Tuning a minibinder against a bacterial immunity protein

The target was a bacterial Immunity protein 45 domain-containing protein, possibly just one domain of it. The site lay mostly on loops, with a short stretch of strand and a little helix.

Target sequence: MTWVKIKDYRRATLNAGTVFRFPAQVPFESIVDWMLMEDSISDSGFSLFCVSGYHSGQVELRLPAEAKTETNRSIMTRWVCENWQQWIYTHAKVSDVWIREGYSAPEVLPDKNALEN

Starting minibinder, 73 residues long: SIKALIRFLEAELKDLINTQHKYSELAKNTGDDVEFAIFVAEADAAFRGQVTTKDELVAARRLLREVEALENQ

A model of the two together, with the target as the first chain:
């Protein structure tokens, strides 16, 4: 999985598990990671929650309906880019935002051949 | 009115953003451990307020759209 600048991200849509990395101010650490997650309470069906530092697990933003694609359960990349500073996090320029696609669990559990015997 | 509520919430959001920034700067510039802890707590409270205020704005803007749609039927 590779980090790219969000302005260079080629896909028009973002799915749950996508992570945004950007510079932040106190109370966050100097770099923070927020993950896109499905959230049935949110008008778009999505929210961002912190996955880094002591804020881990906290919902930081519920995305509005305007962020959602019309045909899929996904978020428009363009909406995120256009609304980053106004809606998502004012203190970070969109030019400083990095994105990586979400994690997938492997097809098998870790090998317990830990014959720690 | 719903529009007046939206304007109030937008102003509150702007104030909270500025408050977080103020205390973030104060925290970075203090050498006193007690002051640092206080300023971090104030910045955190301001950020938590922003999360709540954004949720309220989304709800208020949705309500406004629904009311205006009904008025135009």

The target offered nonpolar surface at Val26, Pro27 and Phe28, and again at Leu61, Pro64 and Trp87, along with charges at Asp43, Glu60, Arg62 and Glu66. The binder met this site with two helices.

Nothing was tested at the bench; all structures and effects on binding were predicted by a model. At each step, a script made one or more replacements in the template, meaning the best design so far.

Step 1 combined S24Q, D55Y and V58D. Binder Ser24 had touched target Gln25 and hydrogen-bonded to the Val26 backbone, Asp55 had paired with target Arg62, and Val58 had rested against target Asp43, Pro64 and Trp87. Edited this way, the binder was predicted to bind far less strongly. The model could not place it reliably. Losing a salt bridge while putting an acid near target Asp43 may have hurt, though no single cause was isolated.

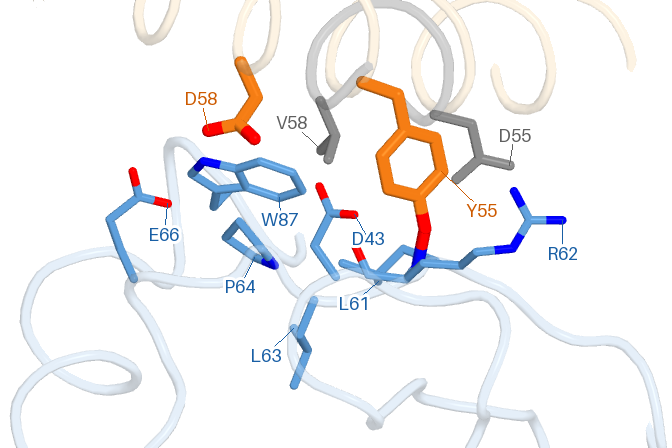
V58D and D55Y near target Asp43, Arg62 and Trp87, with old side chains gray, new ones orange and target residues blue. Dashes in these pictures mark polar contacts in a single prediction; the text follows the consensus of the predictions, so the two can differ.

Step 2 tried Q20S, D44Q and K54Y. Binder Gln20 and Asp44 had touched target Pro27, with Gln20 also bonding to the target's Val26 backbone. Binder Lys54 had lain against target Leu61 and Trp87, bonding to the backbone of Trp87 and Ile88. Predicted binding afterward was far weaker. No dependable complex emerged, perhaps because backbone hydrogen bonds were disturbed on two loops at once.

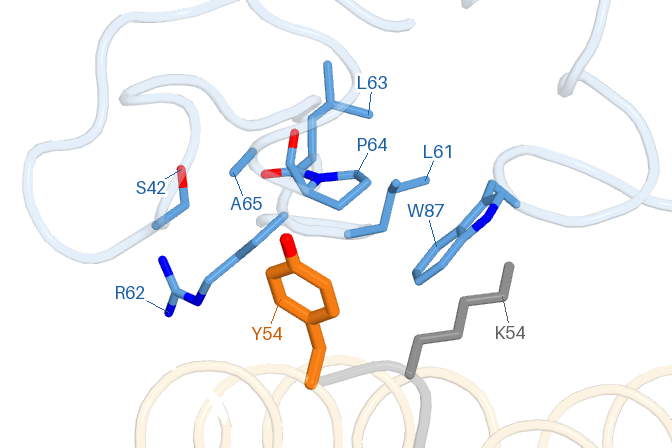
K54Y beside target Leu61, Arg62 and Trp87.

Step 3 paired D44E with V58F, changing the binder's aspartate at target Pro27 and its valine at target Asp43, Pro64 and Trp87. Per the model, binding moved neither clearly up nor down, so the template stayed. The longer Glu44 reached target His55, and Phe58 met target Pro64, Glu66 and Trp87. Packing lost elsewhere, at target Pro27 and His91, may have offset these gains.

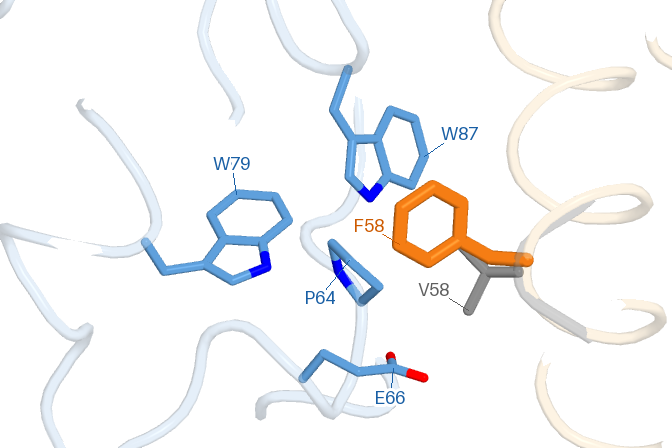
V58F near target Pro64, Glu66 and Trp87, with the old binder laid onto the new pose.

Step 4 made S24K, F47V and R48L. Binder Ser24 had sat against target Gln25 and Val26, and Phe47 against target Pro27, Phe28, Trp34, Glu60 and Tyr89. Binder Arg48 had bonded to target His55, Gln58 and Glu60. From what the model said, the trio likely diminished binding greatly. The binder's placement became uncertain. Leucine cannot reproduce arginine's polar bonds, which is one possible explanation among several.

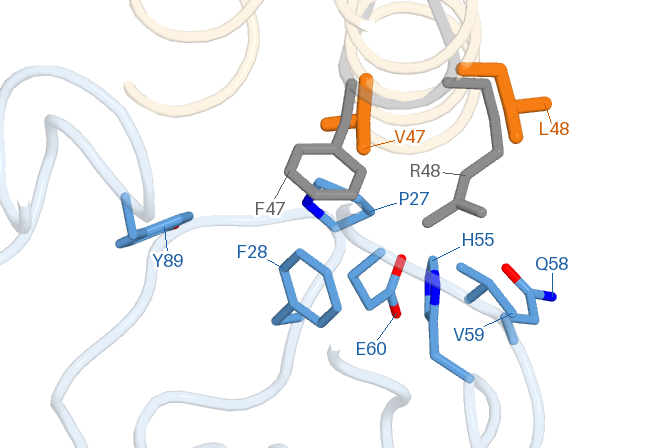
F47V and R48L near target Phe28, Gln58 and Glu60, with the variant laid onto the earlier pose.

Step 5 brought together S24A, D44E and V58F, at binder positions that had touched target Val26, Pro27 and Trp87, respectively. With these replacements, the binder was expected to bind more strongly, and it became the template. Ala24 kept the serine's packing without its hydrogen bond, Glu44 bonded to target His55, and binder Leu57, Phe58 and Arg61 gathered on target Trp87. Only S24A separated this from step 3, so alanine made the difference in this setting, plausibly by stabilizing the helix and fitting snugly against target Val26.

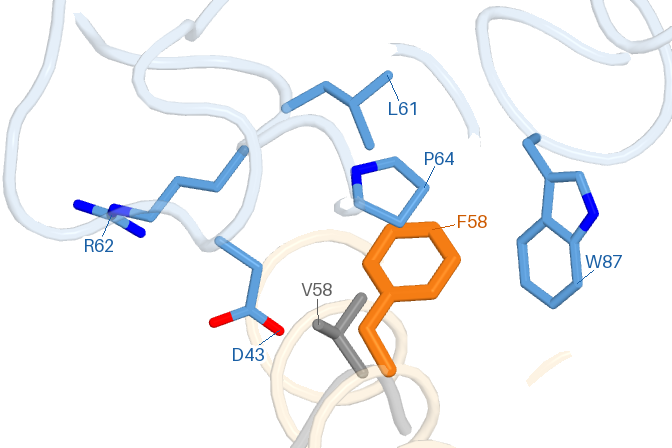
V58F beside target Leu61, Pro64 and Trp87.

Step 6 made K28E, at a binder lysine with no lasting target contact. Computed binding was stronger, and the replacement was kept. Glu28 only grazed target Val26, so the contacts did not explain the gain.

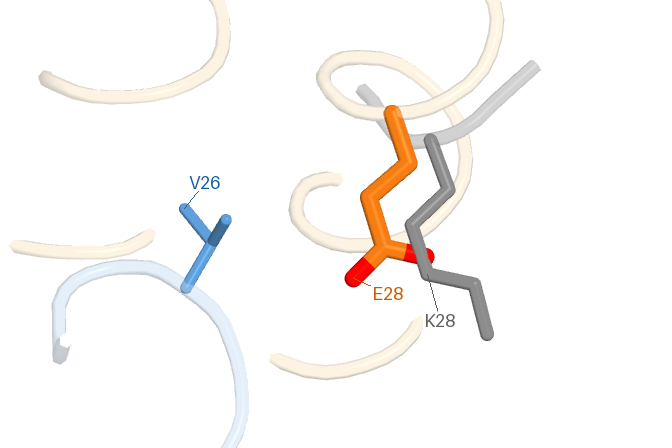
K28E near target Val26.

Step 7 tried D55Q, at the binder aspartate that formed a salt bridge with target Arg62. Relative to the template, modelled binding moved sharply downward. Gln55 lost the arginine and leaned on target Trp87 instead. New hydrogen bonds elsewhere did not compensate, suggesting that the negative charge mattered here.

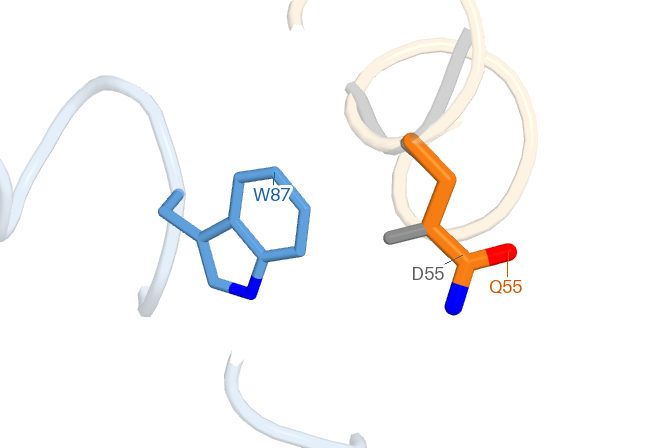
D55Q beside target Trp87, with the old binder laid onto the new pose.

Step 8 made R65E, where binder Arg65 had paired with target Glu66. The model indicated that this likely diminished binding by a wide margin. Glu65 found no stable partner, and binder Phe47 and Val51 lost their packing on target Glu60. Turning an attraction into a repulsion probably unsettled the helix well beyond the replacement itself.

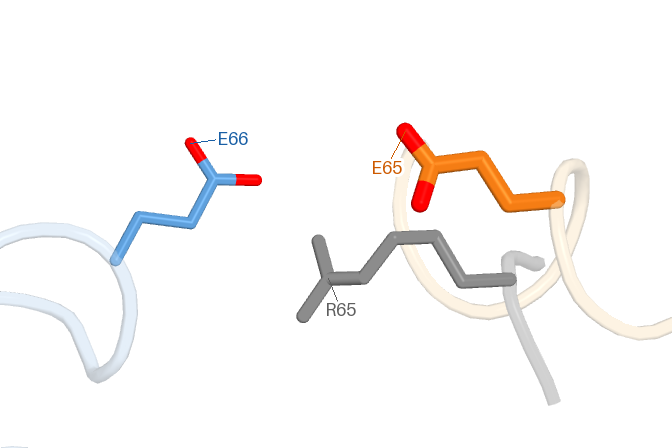
R65E near target Glu66.

Step 9 combined I17E, F47I and F58Y. Binder Ile17 had touched target Thr90, Phe47 the patch around target Phe28, and Phe58 target Leu61, Pro64 and Trp87. So edited, the binder was predicted to bind much less strongly. Ile47 covered less of the patch, while Glu17 bonded to target Thr90 and Tyr58 to the target's Ala65 backbone. Polar groups pay a price for leaving water, and these new bonds may not have repaid it.

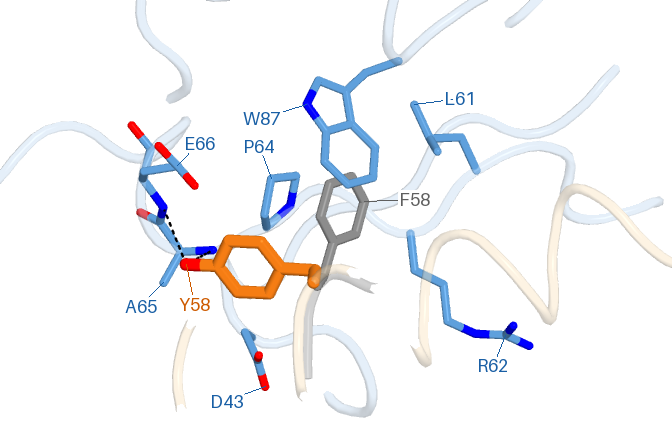
F58Y among target Asp43, Pro64, Ala65 and Trp87.

Step 10 took F47I alone, replacing the ring that touched target Pro27, Phe28, Trp34, Glu60 and Tyr89. Predicted binding was stronger, and this became the template. Ile47 kept only target Pro27 and Phe28, while binder Gln20 gained a hydrogen bond to target His91. A more compact nonpolar side chain may have let the helices settle better. The loss in step 9 therefore seemed to depend on I17E, F58Y or the combination.

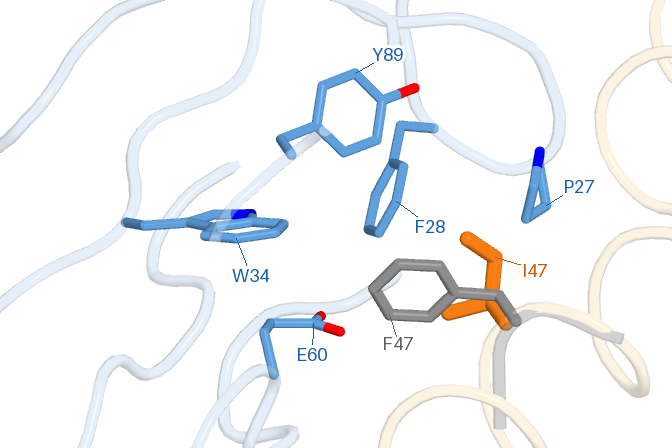
F47I near target Pro27, Phe28, Trp34, Glu60 and Tyr89.

Step 11 paired L13F with K54L. Binder Leu13 had just brushed target Trp87, whereas Lys54 lay along target Leu61 and Trp87 and bonded to the latter's backbone. Per the model, binding moved far downward. No trustworthy arrangement was found. Leucine lacks lysine's hydrogen-bonding tip, though crowding by the new phenylalanine could also have contributed.

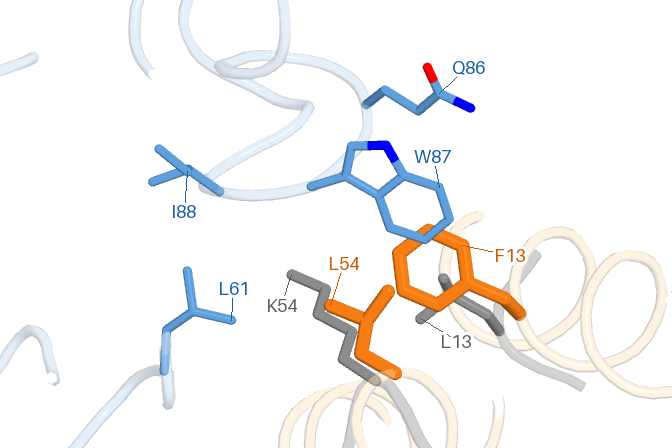
K54L and L13F near target Leu61, Gln86, Trp87 and Ile88.

Step 12 made E25Q and L57V. Binder Glu25 had no persistent target contact, and Leu57 rested on target Trp87. By the model's account, the pair likely enhanced binding, and both entered the template. Binder Gln25 still had no regular partner, Val57 stayed on target Trp87, and binder Leu13 now joined it. The smaller valine may have allowed a closer fit, but its effect could not be separated from removing the charge.

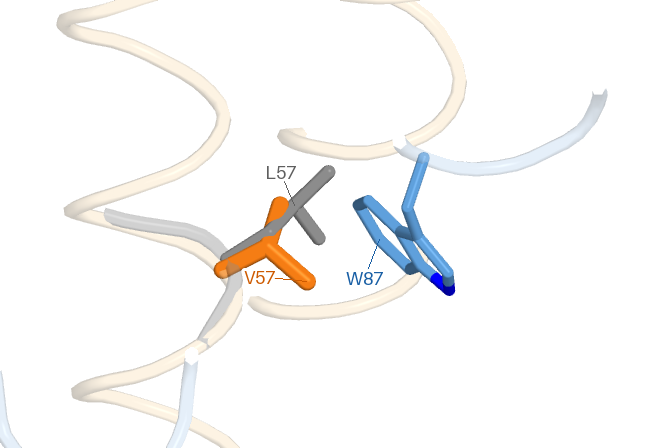
L57V beside target Trp87.

Step 13 tried V40F and R61Y. Binder Val40 had skimmed target Val26 and Pro27, and Arg61 had lain against target Trp87. With both changes, the binder was expected to bind about as strongly, and neither was kept. Phe40 pressed against target Val26, Pro27 and Tyr54, while Tyr61 lost the tryptophan, so a gain and a loss may have cancelled.

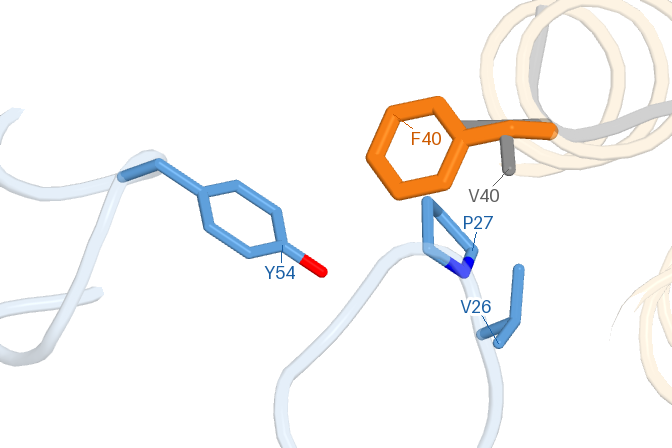
V40F near target Val26, Pro27 and Tyr54.

Step 14 combined Q20M, F58T and R62E. Binder Gln20 had bonded to target His91 and the Val26 backbone, Phe58 had covered target Leu61, Pro64 and Trp87, and binder Arg62 had paired with target Asp43. Computed binding was far weaker. Met20 merely touched target His91, Thr58 retained only target Pro64, and Glu62 went unpartnered. Hydrogen bonds, packing and a salt bridge vanished together, and any of them could have mattered.

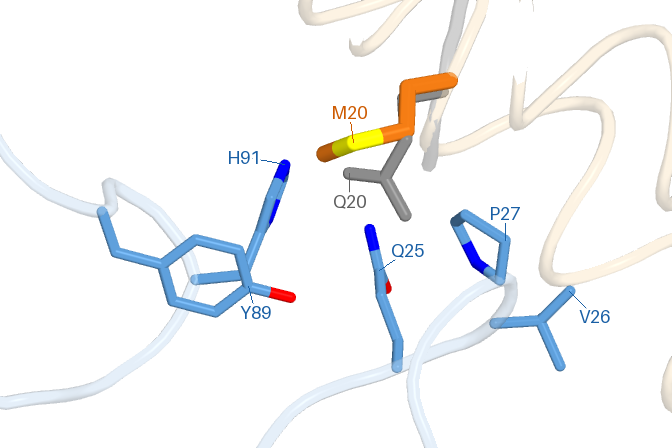
Q20M near target Val26, Pro27 and His91.

Step 15 made A43Q, at a binder alanine tucked against target Val26 and Pro27. Modelled binding fell far below that of the template. Gln43 touched the same residues, but binder Ile17 came off target Thr90 and binder Gln20 lost its hydrogen bonds. The larger side chain probably acted as a wedge, lifting the neighboring helix away.

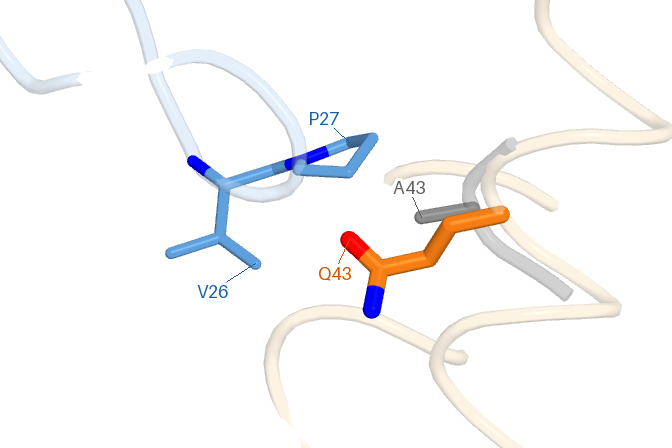
A43Q beside target Val26 and Pro27.

Step 16 tried I17Q, I47R and R65Y. Binder Ile17 had rested on target Thr90, Ile47 on target Pro27 and Phe28, and Arg65 had paired with target Glu66. From what the model said, the set likely diminished binding. Gln17 bonded to target Thr90, and Arg47 engaged target Gln58 and Glu60, but binder Arg48 lost those same partners and Tyr65 lost target Glu66. The new arginine apparently displaced its neighbor's bonds instead of adding to them.

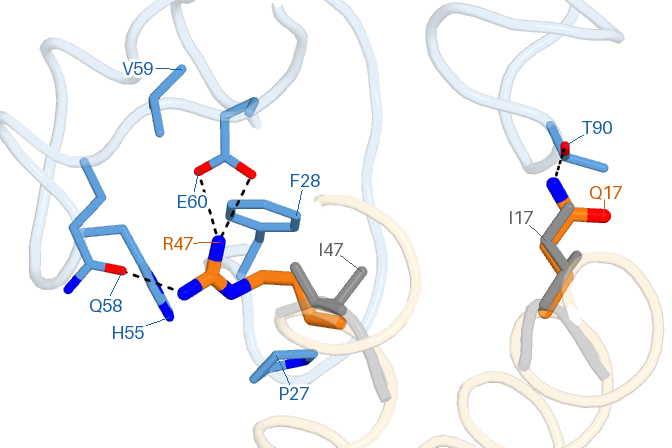
I47R and I17Q near target Phe28, Gln58, Glu60 and Thr90.

The best design was the template from step 12, carrying S24A, E25Q, K28E, D44E, F47I, L57V and V58F. It was predicted to bind far better than the start, with a confidently modelled interface.

Final sequence: SIKALIRFLEAELKDLINTQHKYAQLAENTGDDVEFAIFVAEAEAAIRGQVTTKDEVFAARRLLREVEALENQ

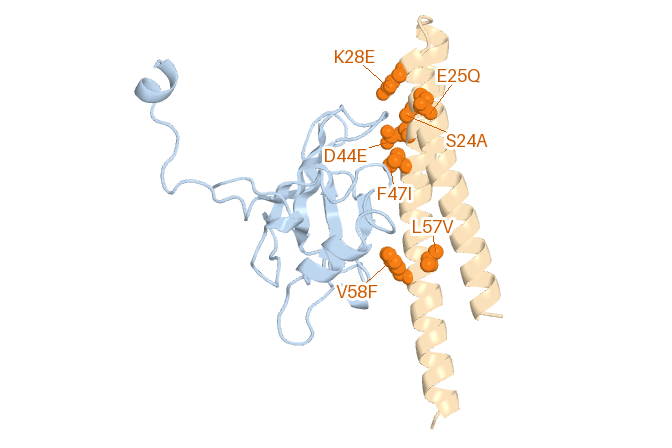
The whole final complex, with the target pale blue, the binder pale orange and side chains that differ from the start as orange spheres.

For this target, the predictions favored compact nonpolar side chains against its Val26 to Phe28 loop: alanine at binder positions 24 and 43, and isoleucine at 47. Around target Trp87, the favored design gathered binder Leu13, Val57 and Phe58 with the long side chains of Lys54 and Arg61, while binder Ile17 rested on target Thr90. Its hydrogen bonds ran from binder Gln20 and Lys54 to the target backbone, from His21 to target Gln25, and from Glu44 to target His55.

The predictions also favored matched charges, most clearly binder Asp55 with target Arg62 and binder Arg65 with target Glu66. Support for binder Arg48 with target Glu60, and binder Arg62 with target Asp43, came only from combined replacements. They argued against enlarging binder position 43, neutralizing 55 or reversing the charge at 65, and against assuming that more contacts make a better fit.